Mutating a nanobody against a clostridial DUF1877 family protein

The target was a DUF1877 family protein from Clostridium, possibly a single domain of it. Its site combined a short, hydrophobic loop with helices rich in polar and charged side chains. All structures and outcomes here are a structural model's predictions, plausible but untested by experiment.

Target sequence: MNFYIGNSIEQLNVDDKNVELDDEMMEYLYSIKEKIPFVAFFTIDPYSDMVVEKNEISDIISMCDYVVKKQRLNDYDESEDIILAIRELNSLCQNALKQSKKIIVIGD

Starting nanobody: QVQLVESGGGLVQAGGSLRLSCAASGSISGFAYLGWYRQAPGKQRELVAAISNNGFIKYADSVKGRFTISRDNAKNTVYLQMNSLKPGDTAVYYCNLIDLDDDDADDYWGQGTQVTVSS

Structure prediction before any mutation:
């Protein structure tokens, strides 16, 4: 699942900077979702393409901060990889808000 | 630096209602997360309801449709309206606020309020 800054799927350049969360990372995050109070990330279907609106982006930023600061990722076998990916997602989402843009999610 | 005081707990018969309040000593408008947890004897503390600063609301499956979380930023207070109470809702209920603006997520917890639901 790939995350891009942009306002529409139709205008997306797939070579632009993006953050990837692979299937194993997504499976892990879904396995702990009941321990995470921030819900917008978990409304994303990993198998479809969608647009994430600005208020949802803010909630995703909070989820990213939460799981790192609360050490929710420490039980993942390669925890440094998922922590890096979540921090990169956080940075991408913050940059989208700074540009007054949305997030485009490209599923598998 | 923020102190939380829960109130509104008590003894109630099954099918009854209670409204919990969590009064904060300072502004709650800047917190990323406002939530209620509960803990029954011998069990882990569990999330009951949460409201984010972006307006997203989450309920535990066991309380969905019966409980409603709300906040009043002018009164610095978080509420939990509990309807159709069941004996399984018996627990100490804790208010929780999370600040994500510093290097560590700061958790603020109240001391808890007891809810007892009799059959």
């Amino acid at each position: 699942m790939n995350f891009y800054i942009g306002n529409s799927i139709e205008q997306l350049n797939v070579d632009d900077k993006n953050v990837e969360l692979d299937d194993e990372m997504m499976e892990y995050l879904y396995s702990i979702k009941e321990k995470i109070p921030f819900v917008a990330f978990f409304t994303i279907d990993p198998y479809s393409d969608m647009v994430v609106e600005k208020n949802e982006i803010s909630d995703i930023i909070s989820m990213c901060d939460y799981v790192v600061k609360k050490q929710r990722l420490n039980d993942y076998d390669e925890s440094e990889d998922i922590i890096l990916a979540i921090r990169e997602l956080n940075s991408l989402c913050q940059n989208a808000l700074k540009q007054s843009k949305k997030i485009i999610v490209i599923g598998d | 630096q923020v102190q939380l005081v829960e109130s509104g707990g008590g003894l109630v018969q099954a099918g009854g209602s209670l409204r919990l309040s969590c009064a904060a000593s300072g502004s709650i408008s800047g917190f990323a997360y406002l939530g209620w947890y509960r803990q029954a004897p011998g069990k882990q503390r569990e999330l009951v309801a949460a409201i984010s600063n972006n307006g997203f609301i989450k309920y535990a499956d066991s309380v969905k449709g019966r409980f409603t979380i709300s906040r009043d930023n002018a009164k610095n207070t978080v509420y939990l309206q509990m309807n159709s109470l069941k004996p399984g809702d018996t627990a100490v209920y804790y208010c929780n606020l999370i600040d994500l603006d510093d290097d560590d997520a700061d958790d603020y917890w109240g001391q808890g309020t007891q809810v007892t639901v009799s059959s």

Numbering runs sequentially along each chain, without an antibody scheme. Each mutant was made from the best design so far, called the parent.

In L100N, the mutation fell on CDR3 Leu100, which packed against target Phe38, Ser62 and Asp65 and hydrogen-bonded through its backbone to Lys69. Grafting it onto the parent loosened the predicted grip. No reliable pose emerged, perhaps because a small polar amide makes a poor partner for an aromatic ring.

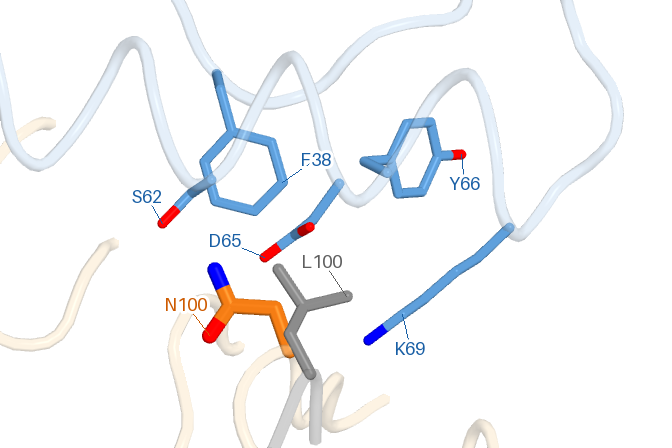
L100N overlaid on the parent's pose near target Phe38, Ser62 and Lys69, with the old side chain gray, the new orange and the target blue. These views use one predicted model apiece and draw its polar contacts as dashes; the discussion ignores those that don't recur across predictions.

S52D replaced a CDR2 serine that touched target Phe38 and hydrogen-bonded to Asp59. Against the parent, this mutant lost on predicted affinity. Its placement was uncertain, but a carboxylate would probably repel Asp59 where a hydroxyl could donate a hydrogen bond.

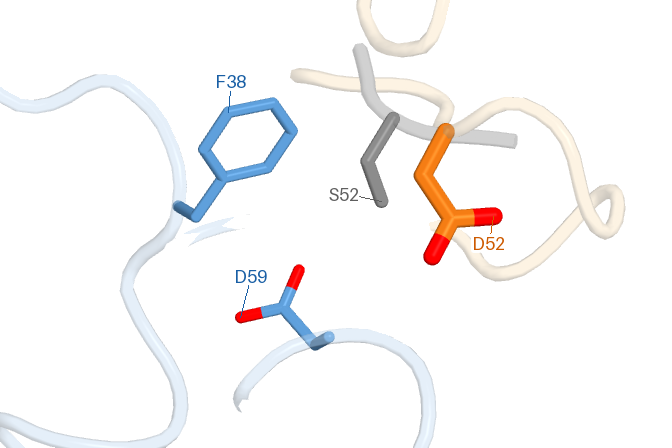
S52D beside target Phe38 and Asp59.

A32I/A105D changed CDR1 Ala32, which rested on target Phe38, and CDR3 Ala105, which rested on Lys69. Modelled engagement was reduced. With two mutations and no dependable pose, the cause remained open.

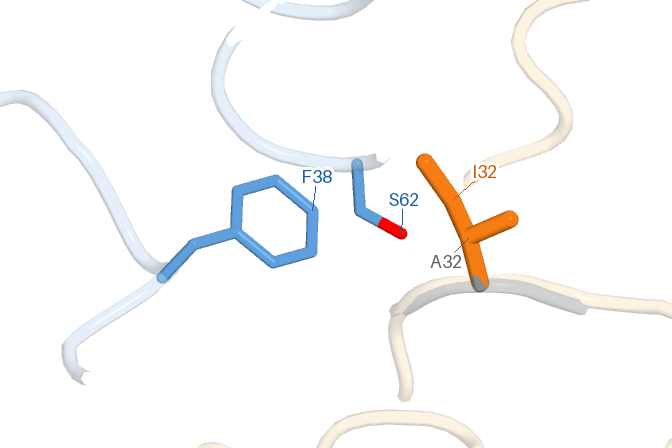
A32I near target Phe38 and Ser62.

Y33R/A105F altered the same Ala105 along with CDR1 Tyr33, which lay against target Pro37 and Phe38. The pair weakened the predicted hold, and the model could not settle on a pose. Charge beside the hydrophobic loop or bulk at position 105 could have been responsible.

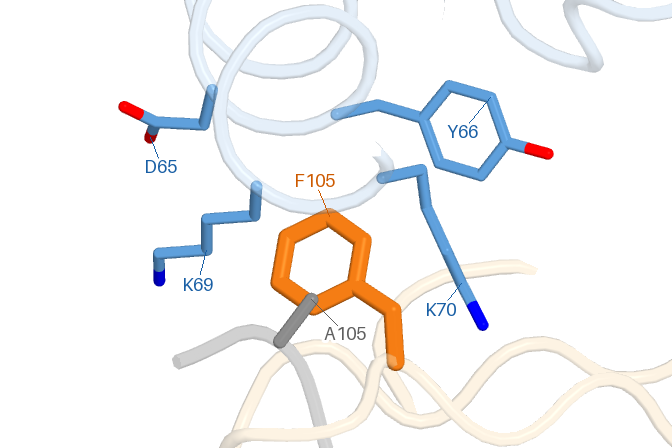
A105F near target Asp65, Tyr66, Lys69 and Lys70.

I98L exchanged CDR3 Ile98, which packed on target Tyr66, for its isomer. The mutant won on predicted affinity by a wide margin and became the parent. Leu98 reached both Phe38 and Tyr66, probably because leucine branches farther from the backbone. Elsewhere, binder Leu47 and Lys58 gained contact with target Pro37, and binder Asn54 bonded to the backbone of Ser58, while binder Ala105 left Lys69.

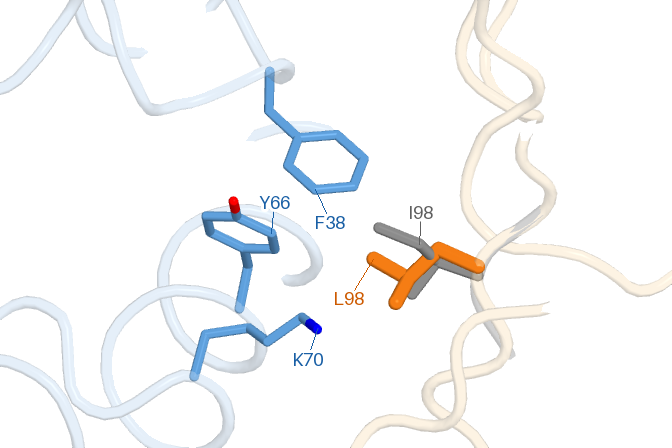
I98L with target Phe38, Tyr66 and Lys70.

I57P/D103T changed two peripheral residues: CDR2 Ile57 grazed target Val39, and CDR3 Asp103 grazed Lys69. Computed engagement fell sharply, with no trustworthy pose. Such light contacts did not explain the loss, although proline might have distorted the CDR2 backbone.

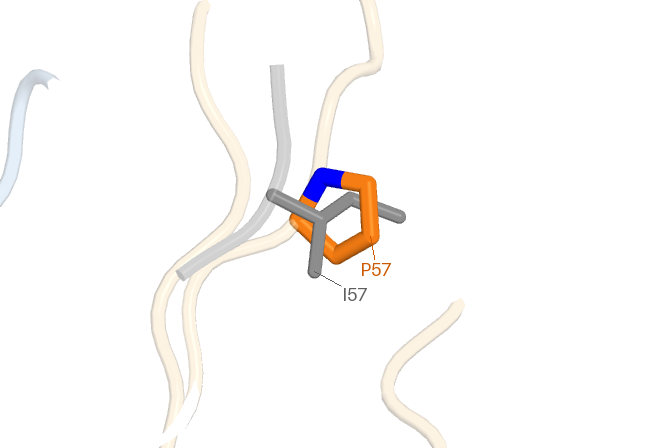
I57P overlaid on the parent's pose, with no target residue close enough to draw.

K58F replaced CDR2 Lys58, which hydrogen-bonded to the backbone of target Lys33 and Ile36 and lay along Pro37 and Val39. It greatly loosened the predicted grip and left the pose unresolved. Lysine offers a greasy stem with a hydrogen-bonding tip, and phenylalanine presumably could not replace the tip.

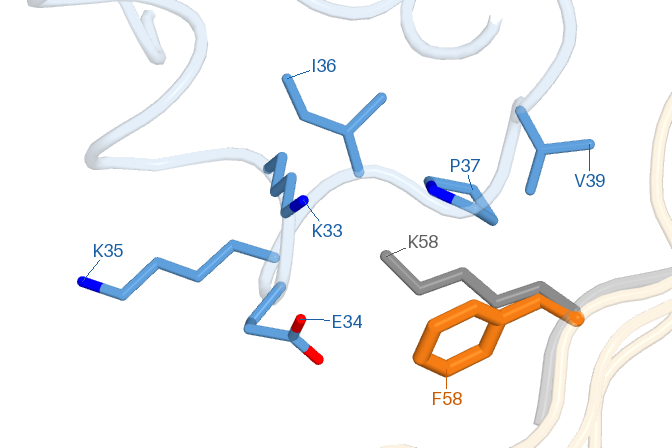
K58F overlaid on the parent's pose beside target Lys33, Ile36, Pro37 and Val39.

D107Q neutralized CDR3 Asp107, the salt-bridge partner of target Lys70. Against the parent, it lost heavily on predicted affinity. No convincing pose was found, and the result suggested that a neutral amide could not stand in for the charge.

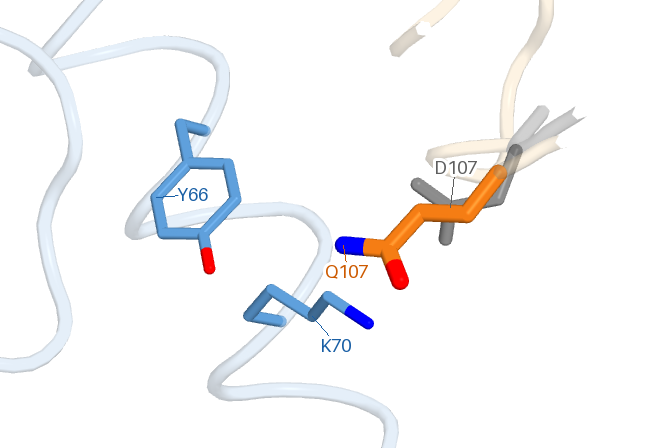
D107Q near target Tyr66 and Lys70.

N54I/D102L made two polar positions hydrophobic. CDR2 Asn54 had touched target Ser58 and Asp59, bonding to the Ser58 backbone, and the backbone of CDR3 Asp102 had bonded to Lys69. Modelled engagement declined. Ile54 now met target Asn55, Leu102 only brushed Lys70, and binder Ser52 lost Phe38 and Asp59. The missing hydrogen bonds probably mattered, though neither mutation was tested alone.

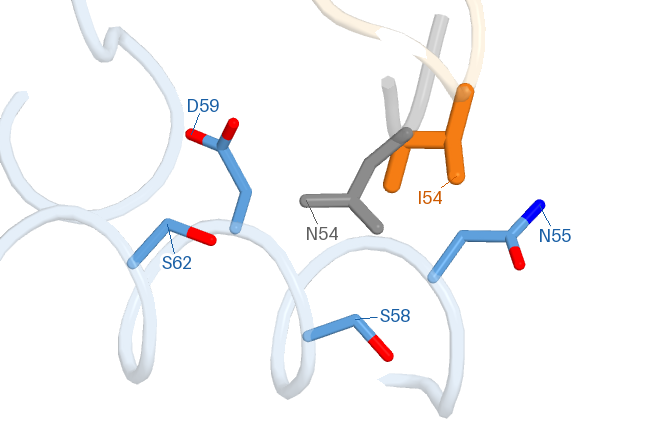
N54I among target Asn55, Ser58, Asp59 and Ser62.

L100Q returned to Leu100, then packed against target Phe38, Ser62 and Tyr66 with its backbone bonded to Lys69. The predicted hold became much weaker. Gln100 touched only Ser62, bonding to its backbone, which apparently did not repay the loss of the aromatic contacts and the Lys69 bond.

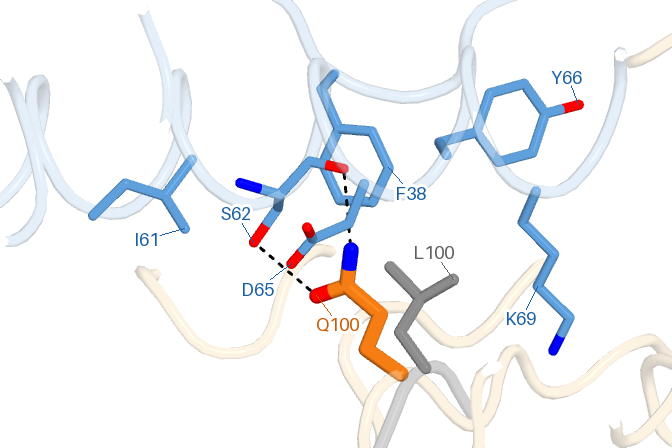
L100Q near target Phe38, Ser62, Tyr66 and Lys69.

L98M/L100E replaced both CDR3 leucines, which shared target Phe38 and Tyr66. This mutant fell behind the parent in predicted affinity. Met98 kept only Tyr66, Glu100 made no stable contact, and binder Asp102 lost its bond to Lys69. Binder Tyr33 gained Tyr66 and Asp107 paired with Lys69, but these gains seemingly could not offset the lost hydrophobic packing.

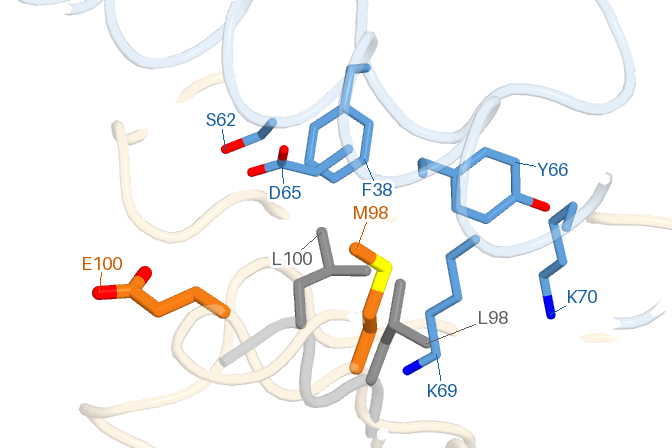
L98M/L100E near target Phe38, Asp65, Tyr66 and Lys69.

A32S added a hydroxyl to Ala32, the CDR1 residue against target Phe38. Computed engagement improved, and the mutation was carried forward. Ser32 itself hardly touched Phe38, while binder Leu100 gained Asp65 and Ala105 moved from Lys70 to Lys69. The local contact did not explain the gain, which may have come from a small shift in seating.

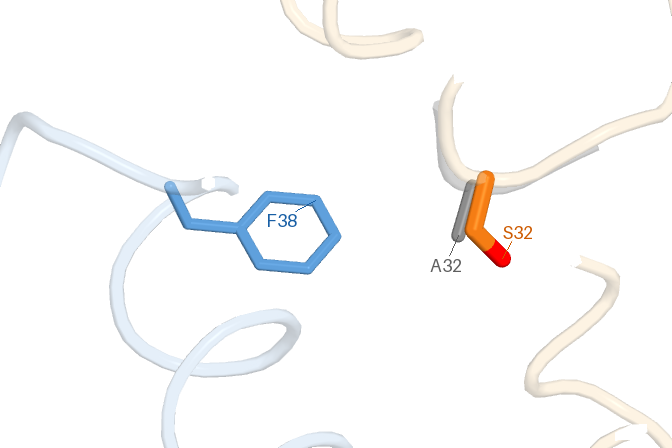
A32S beside target Phe38.

L100V shortened Leu100, which now touched target Phe38, Ser62, Asp65 and Tyr66 and kept its backbone bond to Lys69. Grafting it onto the parent loosened the predicted grip. Val100 retained those packing partners but lost the bond, and binder Asp101 came close to the like-charged target Asp65. Leucine's length and shape thus seemed to matter as well as its hydrophobicity.

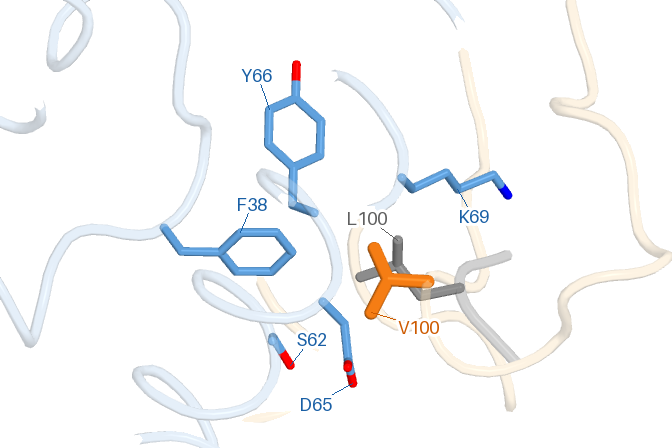
L100V with target Phe38, Ser62, Asp65, Tyr66 and Lys69.

F31R changed CDR1 Phe31, which had no persistent target contact. The mutant lost badly on predicted affinity and gave no reliable pose. Contacts offered no explanation; the phenylalanine may have supported the shape of its own loop.

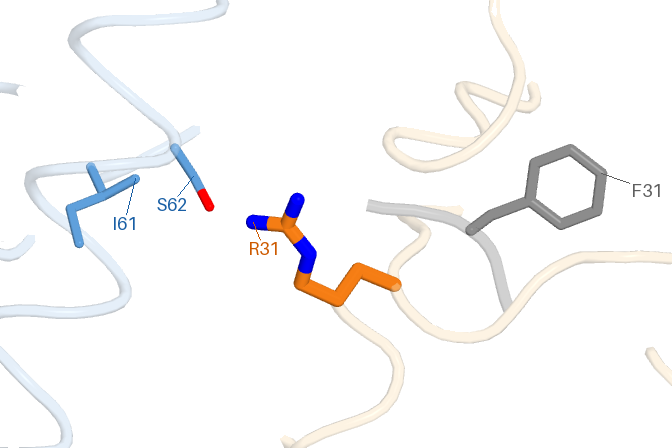
F31R overlaid on the parent's pose near target Ile61 and Ser62.

S32I enlarged Ser32, which only skimmed target Phe38. Modelled engagement dropped steeply. Ile32 packed on Phe38 and Ser62, but binder Ser52 and Asn54 lost their hydrogen bonds to Asp59 and Ser58, respectively. The added bulk probably displaced CDR2, a reading consistent with the earlier A32I/A105D result.

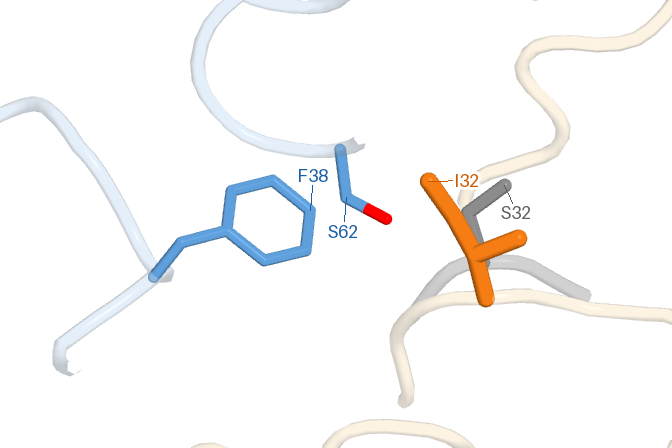
S32I against target Phe38 and Ser62.

K58I put an aliphatic side chain in place of binder Lys58, still bonded to the backbone of target Lys33 and Ile36. It greatly weakened the predicted hold, and no pose was secure. As with phenylalanine, hydrophobic surface alone appeared unable to replace lysine's reach and hydrogen bonds.

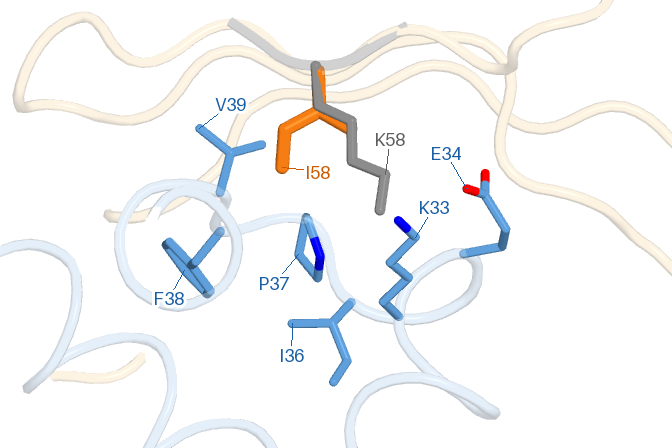
K58I overlaid on the parent's pose beside target Lys33, Ile36, Pro37 and Val39.

N54K/D103Y changed binder Asn54, by then hydrogen-bonded to target Asp59, Ser62 and the Ser58 backbone, and binder Asp103, at the fringe of Lys69. The mutant trailed the parent badly in predicted affinity, and its pose was uncertain. Lysine may have been too long for this spot despite the nearby acid, or losing the charge at 103 may have hurt.

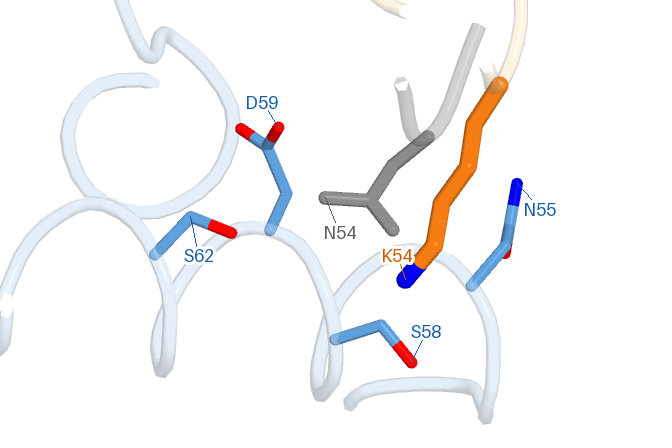
N54K overlaid on the parent's pose near target Asn55, Ser58, Asp59 and Ser62.

Y33A/N54S trimmed that same Asn54 together with binder Tyr33, which lay on target Pro37 and Phe38. Computed engagement rose, and both mutations were kept. Ala33 still touched Pro37 and Phe38, Ser54 packed on Asp59 and bonded to its backbone, and binder Leu98 regained contact with Phe38. Smaller side chains may have allowed closer seating, but neither mutation could be credited alone.

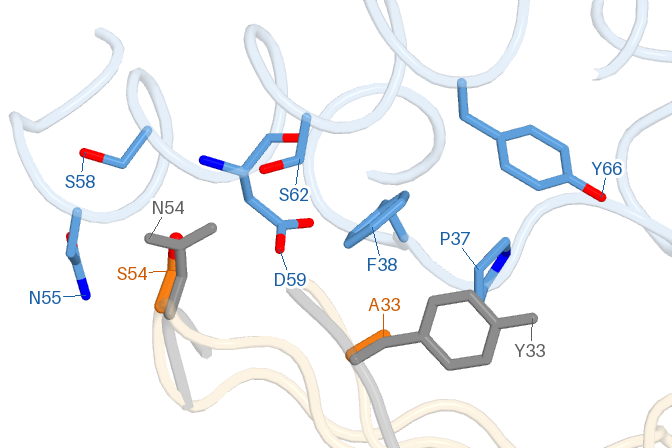
Y33A/N54S with target Pro37, Phe38, Asp59 and Tyr66.

The best design overall carried A32S/Y33A/N54S/I98L. It was predicted to bind far better than the starting nanobody, with a confidently modelled interface.

Final nanobody: QVQLVESGGGLVQAGGSLRLSCAASGSISGFSALGWYRQAPGKQRELVAAISNSGFIKYADSVKGRFTISRDNAKNTVYLQMNSLKPGDTAVYYCNLLDLDDDDADDYWGQGTQVTVSS

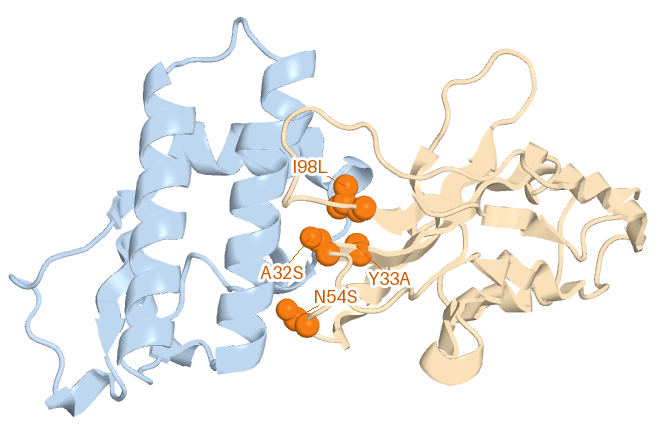
The final complex, with the target pale blue, the binder pale orange and the mutated side chains as orange spheres.

The predictions favored hydrophobic cover for target Phe38 and Tyr66, supplied by leucines at binder positions 98 and 100. Every replacement at 100, whether polar, acidic or shorter, came in a mutant that scored lower. Beside the target's Pro37 and Phe38, the small binder residues Ser32 and Ala33 sufficed, with Leu47 and Ala50 also resting on Pro37.

Around this core, the predictions favored well-matched polar partners. Binder Ser52 and Ser54 offered small hydrogen-bonding side chains to target Asp59, with Phe56 packing alongside. Binder Lys58 reached the backbone of target Lys33 and Ile36, and binder Asp103 and Asp107 paired with target Lys69 and Lys70. The changes to avoid were bulk at binder position 32, an acid at 52, a hydrophobic residue at 58, loss of the charge at 107 and arginine at 31. Proline at 57 and isoleucine or lysine at 54 were also suspect, though they appeared only in double mutants.